Substitutions in a Minibinder Against CcmA

The binder covered a mostly β-stranded surface near the amino terminus of the bacterial cell shape determination protein CcmA, where exposed backbone ran alongside a patch of hydrophobic side chains. Every structure and every effect on binding described here was computed rather than measured.

Target sequence: MKAFLGAGSQFEGKLSFSEIVRLDGAFRGEIESSDTLIVGESGEMIAEVKVGSLIFSGRLEGNVTATGKVELRAPAVVEGNITTPLLEVEPGVRINGQIIMPGAAQDQGDEVSRKKKESQGKNEGKS

Starting minibinder, 70 residues: PPKVVELPNGARVVKYPDGNVEIIGYNPHRVYFDDDEIDIDAEEVSDDLVRVVIVAGGVRLEIYIRLRRR

Here is the predicted structure of the unmutated complex.
Amino acid sequence: MKAFLGAGSQFEGKLSFSEIVRLDGAFRGEIESSDTLIVGESGEMIAEVKVGSLIFSGRLEGNVTATGKVELRAPAVVEGNITTPLLEVEPGVRINGQIIMPGAAQDQGDEVSRKKKESQGKNEGKS
Amino acid sequence: PPKVVELPNGARVVKYPDGNVEIIGYNPHRVYFDDDEIDIDAEEVSDDLVRVVIVAGGVRLEIYIRLRRR
Repeated sequence: MKAFLGAGSQFEGKLSFSEIVRLDGAFRGEIESSDTLIVGESGEMIAEVKVGSLIFSGRLEGNVTATGKVELRAPAVVEGNITTPLLEVEPGVRINGQIIMPGAAQDQGDEVSRKKKESQGKNEGKS
Repeated sequence: PPKVVELPNGARVVKYPDGNVEIIGYNPHRVYFDDDEIDIDAEEVSDDLVRVVIVAGGVRLEIYIRLRRR
């Protein structure tokens, strides 16, 4: 953990980091990171959040885009959209918005098995 | 000993030897950085608003500190 934004504090602006940062205060604005944001139960955000991973127990109004895992722990509340390839949610969490999971439905392979039409080695007429 | 950087709006940024940084003004801001090199810039954006940029290691925090209306 390289930085800690403490409870009782109110931040407005932009936070970017490439390490692990914990937020327990109020933040309004934009957050960007290639690594992990940890938000405790006292954390409150009105923000657009773009992170590598998120561990979240607080309240968010805004959107999350993660390249890795989003883990929501009770009593988290999210108002907005969550885009992540992997989402873990504890009982008691509330999410009001859309969940978008890139790559979740990329298998389309019904074609090859079909190809086996057993066409029935119909090739025996020429030899 | 603590180092103090005065900001244009009368707020102050205080860096303590243990790595804690406090921004003291109309709204309290408390941030801890695990890094000895902390760069702080401040710019008055308008009569009532100062932008403070704190860079420590791989963390960049840009915040706006508001003054009370006159």

Binder strand 4 and the adjoining loop made backbone hydrogen bonds with target Lys2, Phe4 and Gly6, while strand 7 and its preceding loop paired with target Glu12, Lys14, Ser16 and Ser18. Binder Val31, Phe33, Val59, Leu61 and Ile63 covered the hydrophobic patch. Each candidate was made by substitution in the current lead, the best binder so far.

Candidate 1. Asp34 to Glu and Glu62 to Leu together came out far behind in the prediction. Loop residue Asp34 had lain against target Lys2, and Glu62 in strand 7 against target Lys14. Leucine may have removed a favorable charge pairing, but no reliable complex was modelled, and both substitutions were discarded.

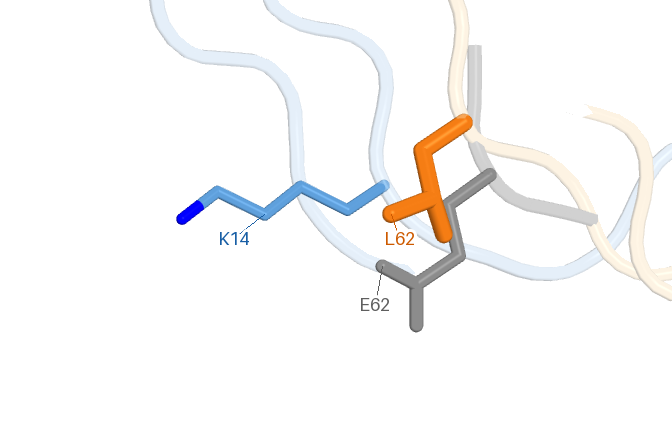
Binder Glu62 to Leu beside target Lys14, with the old side chain in gray, the new one in orange and the target in blue. Here and below, any dashes link polar atoms that lie close in one sampled model; a bond that most other predictions lack is treated as absent in the text.

Candidate 2. His29 to Ser, Arg60 to His and Tyr64 to Trp were predicted to diminish binding. His29 in strand 4 had touched target Gln10 and Phe11, while Arg60 and Tyr64 in strand 7 had paired with target Ser16 and Glu12. The new contacts were uncertain, so no single substitution could be blamed.

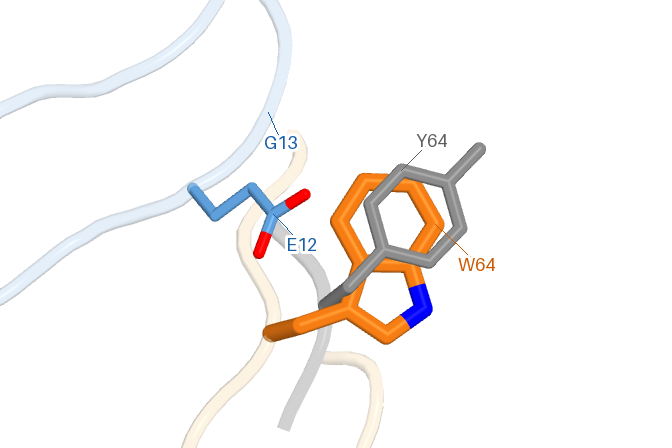
Binder Tyr64 to Trp, with target Glu12 and Gly13.

Candidate 3. With Arg60 to Ser and Glu62 to Val, the binder came out behind in the prediction. The original residues had bonded to target Ser16 and Lys14 through the backbone, which serine and valine could in principle also do. The side chains therefore probably mattered, although no dependable placement showed how.

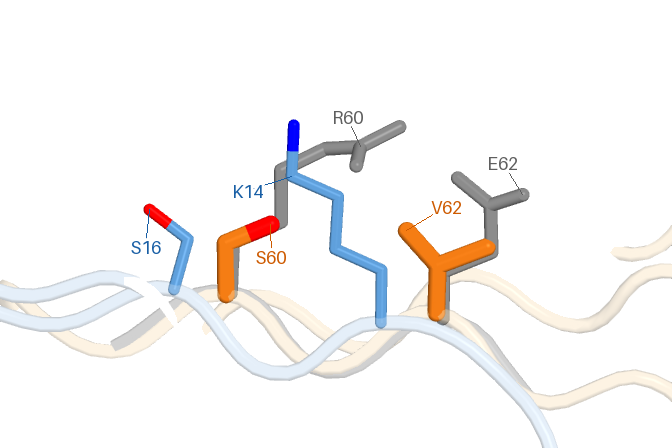
Binder Glu62 to Val and Arg60 to Ser, with target Lys14 and Ser16.

Candidate 4. Arg30 to Gln, paired with Tyr64 to Met, fell behind in the prediction. The Arg30 backbone in strand 4 had bonded to target Gly6 and Ser9, and Tyr64 had rested on target Gly13. Aromatic rings can lie flat over glycine, so losing one may have hurt, but the binder could not be placed with confidence.

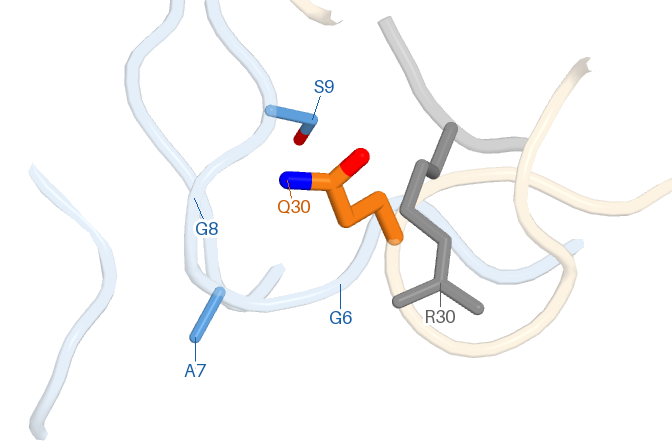
Binder Arg30 to Gln near target Gly6, Ala7, Gly8 and Ser9.

Candidate 5. Leu61 to Phe, Glu62 to Phe and Ile63 to Lys were predicted to diminish binding greatly. In strand 7, Leu61 had contacted target Phe11 and Leu15, and Ile63 had shared that phenylalanine. Added bulk and a positive charge plausibly disrupted this nonpolar cluster, though the new arrangement was unresolved. The starting design remained the current lead.

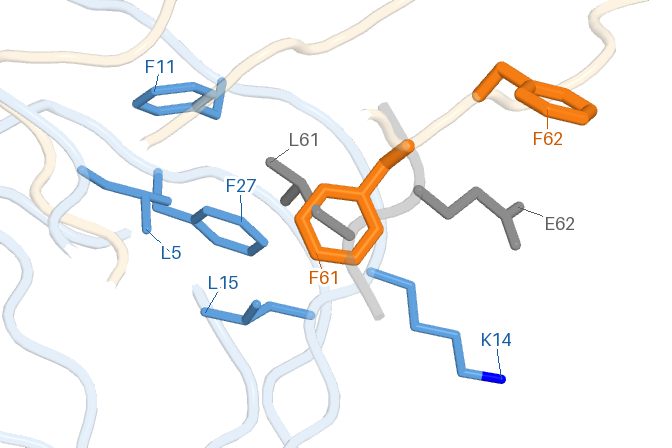
Binder Leu61 to Phe and Glu62 to Phe, overlaid on the earlier design's pose, with target Leu5, Phe11, Lys14, Leu15 and Phe27.

Candidate 6. Asn27 to His and Glu62 to Asp came out ahead in the prediction, giving a new current lead. Loop residue Asn27 had made no lasting contact, whereas histidine reached target Gln10. Asp62 kept the backbone bond and packing with target Lys14, while Tyr64 lost contact with target Gly13. The added loop contact was a plausible source of the gain, but was not tested alone.

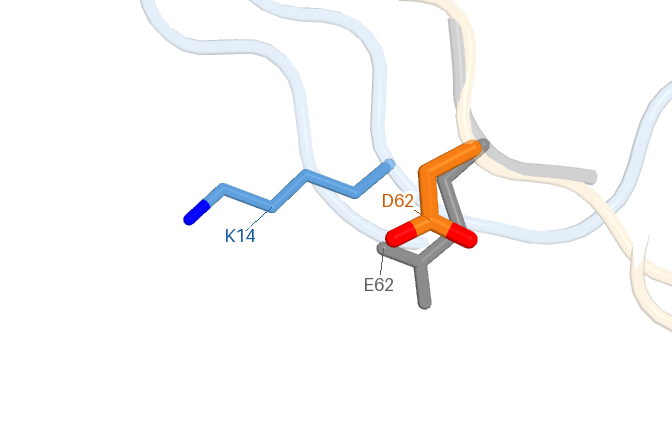
Binder Glu62 to Asp beside target Lys14.

Candidate 7. Gly58 to Ser and Asp62 to Glu were predicted to diminish binding. In the loop before strand 7, glycine had made a backbone-to-backbone bond with target Ser18; serine bonded to both its backbone and its side chain and packed against it. Glu62 stayed bonded to target Lys14 but no longer packed there. The extra loop contacts thus did not ensure a gain.

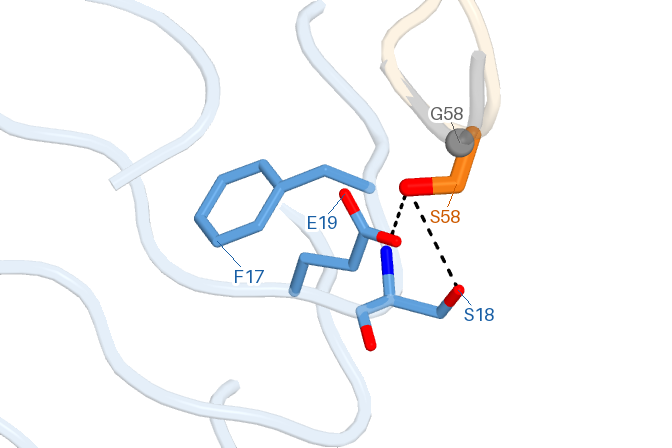
Binder Gly58 to Ser, with target Phe17, Ser18 and Glu19.

Candidate 8. Ile63 to Val was predicted to boost binding and was carried forward. Like isoleucine, valine touched target Phe11 and Glu12. Elsewhere, His29 gained packing against target Ser9 and Gln10, and Asp62 lost its packing against target Lys14. Valine retains the β-branching that suits a strand, and its smaller size may have let the binder settle more comfortably.

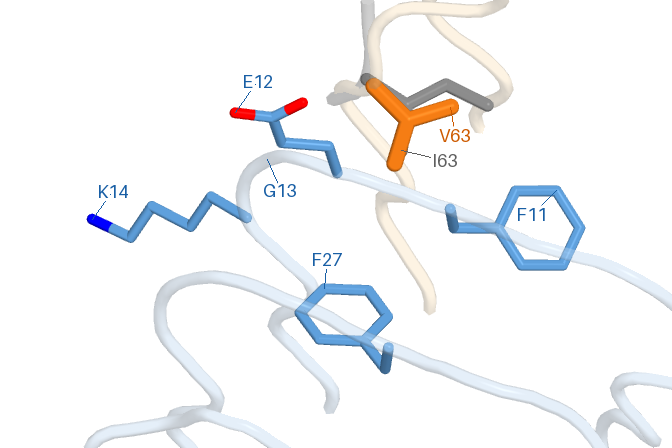
Binder Ile63 to Val among target Phe11, Glu12, Gly13, Lys14 and Phe27.

Candidate 9. Phe33 to Trp put the binder far behind in the prediction. This strand 4 phenylalanine had sat against target Ala3. No trustworthy complex emerged with tryptophan, suggesting that the site could not accommodate the larger ring.

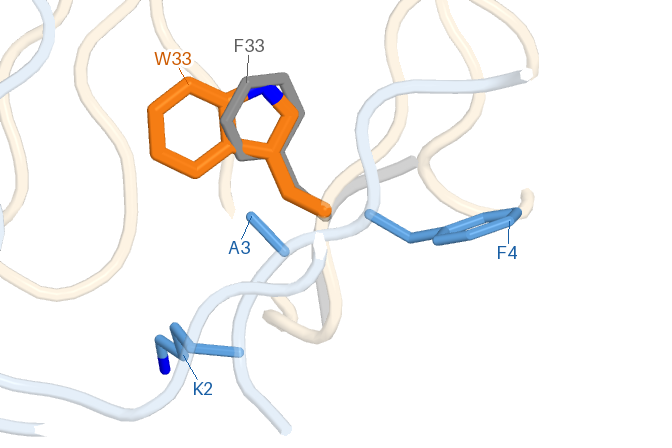
Binder Phe33 to Trp, overlaid on the earlier design's pose, with target Lys2, Ala3 and Phe4.

Candidate 10. Tyr26 to Ser, Tyr32 to Glu and Phe33 to Met were predicted to diminish binding sharply. Loop residue Tyr26 had hydrogen-bonded to target Gln10, and Tyr32 and Phe33 had covered target Phe4 and Ala3. Removing these rings probably cost packing surface, although the replacements' contacts could not be established.

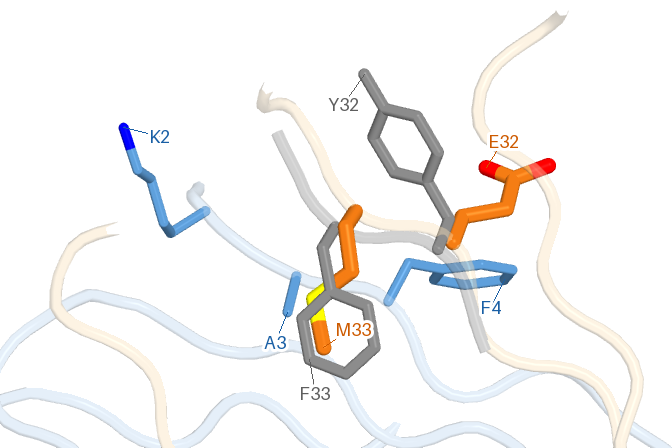
Binder Tyr32 to Glu and Phe33 to Met, with target Lys2, Ala3 and Phe4.

Candidate 11. His29 to Ser, Gly58 to Ser and Arg60 to Thr came out ahead in the prediction, and all entered the current lead. Ser29 still touched target Ser9 and Phe11 and bonded to the backbone of target Gln10, though it no longer packed against that residue. Ser58 again added contacts with target Ser18, and Thr60 preserved the pairing with target Ser16. Threonine's preference for strands may have helped, but the contributions could not be separated.

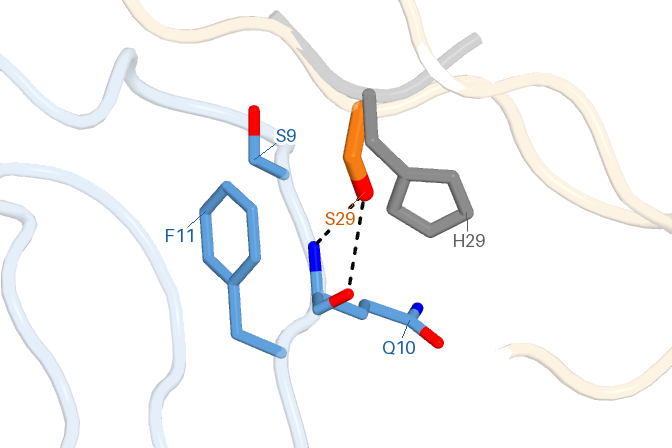
Binder His29 to Ser beside target Ser9, Gln10 and Phe11.

Candidate 12. Asp62 to Glu came out about level in the prediction, so aspartate stayed. The backbone bond to target Lys14 persisted, while Val63 lost contact with target Glu12. Either acidic side chain appeared to serve beside the lysine.

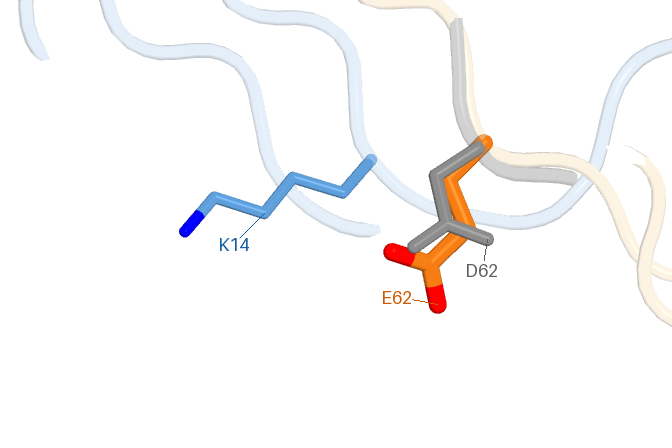
Binder Asp62 to Glu beside target Lys14.

Candidate 13. Ser29 to His and Val31 to Trp were predicted to diminish binding greatly. Val31 in strand 4 had touched target Leu5; tryptophan also reached target Phe11 and Ser9. His29, however, bonded to target Ser9 in place of Gln10, His27 lost target Gly8 and Gln10, and Arg30 lost its bond to target Ser9. The bulky ring may have gained its contacts by displacing its neighbors.

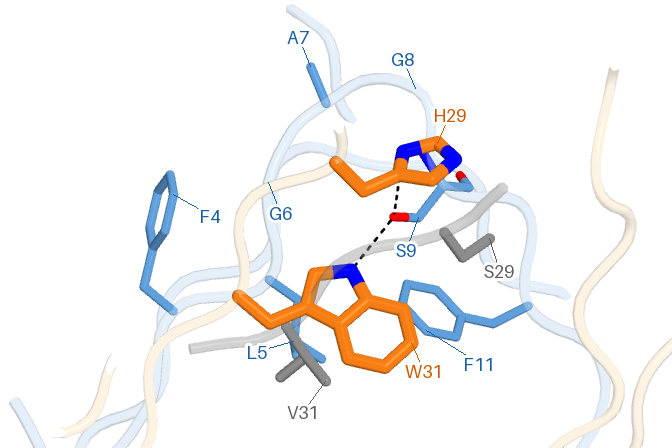
Binder Val31 to Trp and Ser29 to His, with target Phe4 through Ser9 and Phe11.

Candidate 14. Combining Arg30 to Ser, Val31 to Glu and Tyr64 to His left the binder far behind in the prediction. Arg30 and Tyr64 had supplied backbone pairing, and Val31 had met target Leu5. A carboxylate against that leucine was a likely liability, though there was no reliable model to confirm it.

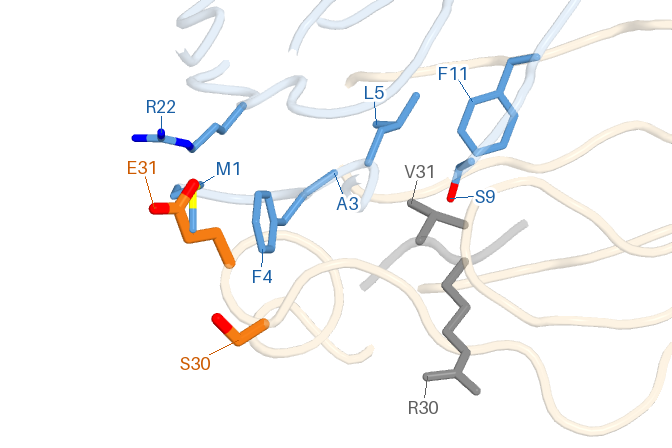
Binder Arg30 to Ser and Val31 to Glu, overlaid on the earlier design's pose, with target residues including Leu5, Ser9 and Phe11.

Candidate 15. Arg30 to Thr, Glu44 to Asp and Asp62 to Glu were predicted to diminish binding severely. Positions 30 and 62 kept their backbone bonds, and position 44 in strand 5 made no steady target contact in either form. Only the bond from His27 to target Gly8 disappeared, so the contacts did not readily explain so large a loss.

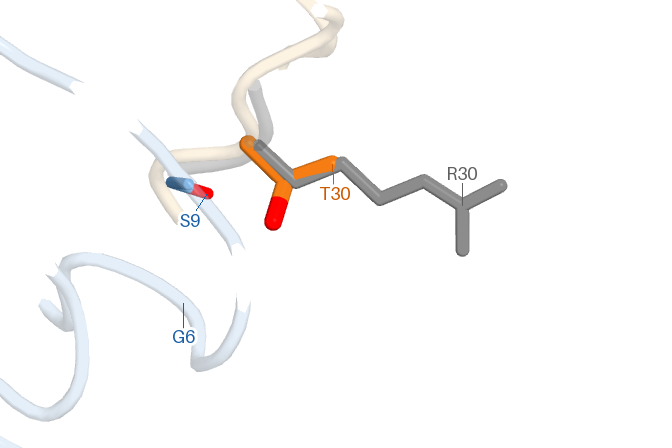
Binder Arg30 to Thr, with target Gly6 and Ser9.

Candidate 16. Tyr26 to Thr with Arg30 to Tyr came out far behind in the prediction. Tyr26 had only grazed target Gln10, and Arg30 had bonded to target Gly6 and Ser9; the new contacts were uncertain. Every candidate lacking Arg30 had fallen behind, hinting at a role for its side chain, but each had carried other substitutions.

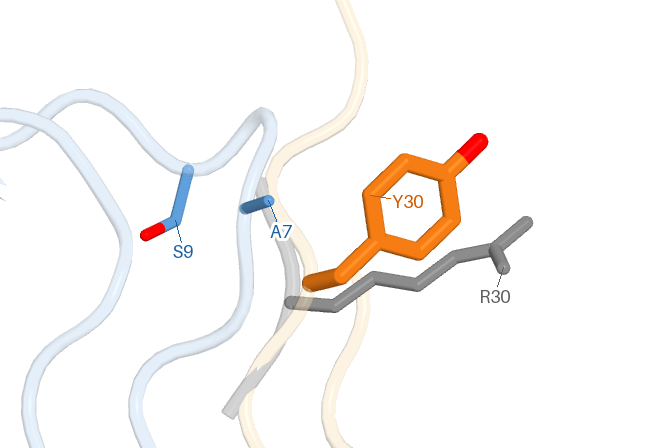
Binder Arg30 to Tyr near target Ala7 and Ser9.

Candidate 17. Ser58 to Gly and Asp62 to Glu were predicted to boost binding, and both were kept. Glycine exchanged serine's contacts for the original backbone pairing with target Ser18, and Glu62 stayed paired with target Lys14. Tyr64 regained target Gly13, while Val63 lost target Glu12. Because Asp62 to Glu alone had been neutral, glycine probably supplied the gain, perhaps by allowing an easier turn into strand 7.

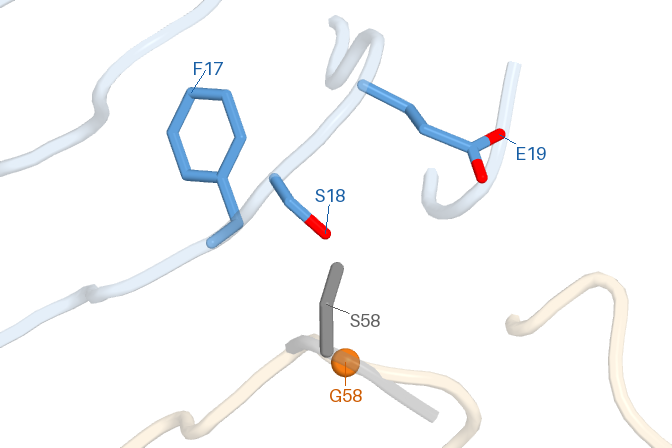
Binder Ser58 to Gly, with target Phe17, Ser18 and Glu19.

Candidate 18. With His27 to Ala and Gly58 to Asn, the binder came out far behind in the prediction. Alanine still touched target Gln10 but lacked histidine's bond to target Gly8, and Ser29 lost contact with target Ser9. New bonds from Asn58 to target Ser18 and from Pro28 to target Gln10 did not compensate. Either loop substitution could have been responsible.

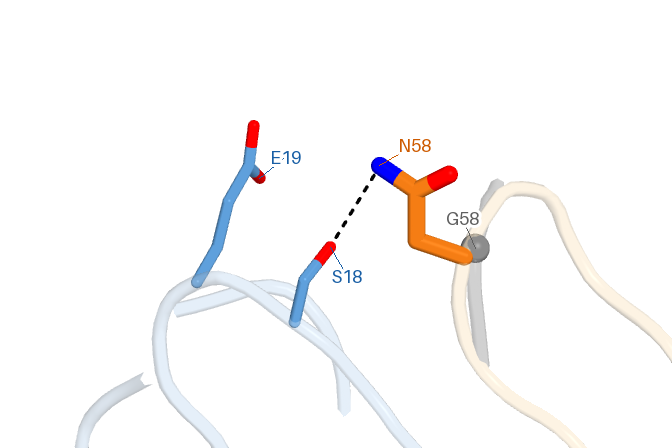
Binder Gly58 to Asn beside target Ser18 and Glu19.

Candidate 17 was the best design overall, far ahead of the start in the prediction and with a confidently modelled interface. It retained Asn27 to His, His29 to Ser, Arg60 to Thr and Ile63 to Val.

Final sequence: PPKVVELPNGARVVKYPDGNVEIIGYHPSRVYFDDDEIDIDAEEVSDDLVRVVIVAGGVTLEVYIRLRRR

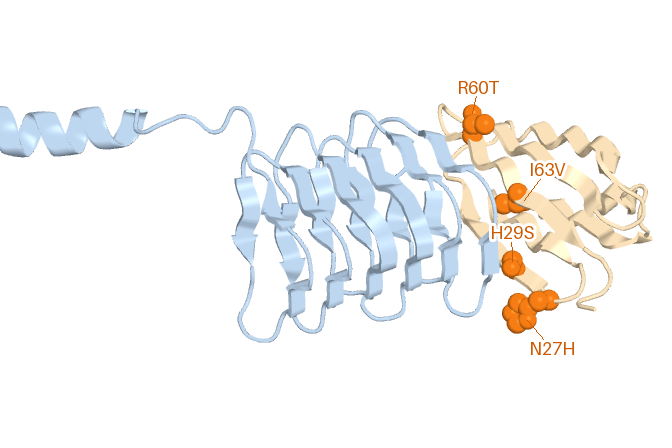
The final complex, with the target in pale blue, the binder in pale orange and the side chains that differ from the start as orange spheres.

Against CcmA, the predictions favored backbone pairing through binder positions 30, 32 and 34 and through 58, 60, 62 and 64. They also favored closely fitted hydrophobic side chains: Val31, Leu61 and Val63 around target Phe11, Phe33 and Val59 at target Ala3, and Tyr32 on target Phe4. Glycine appeared best at 58, and either acidic residue served at 62. His27, Ser29, Arg30, Thr60 and Tyr64 belonged to the favored combination, although none was tested alone. The changes to avoid were tryptophan at 33 and, judging from combined substitutions, added bulk or charge at 31, 61 and 63 or a nonpolar residue at 62.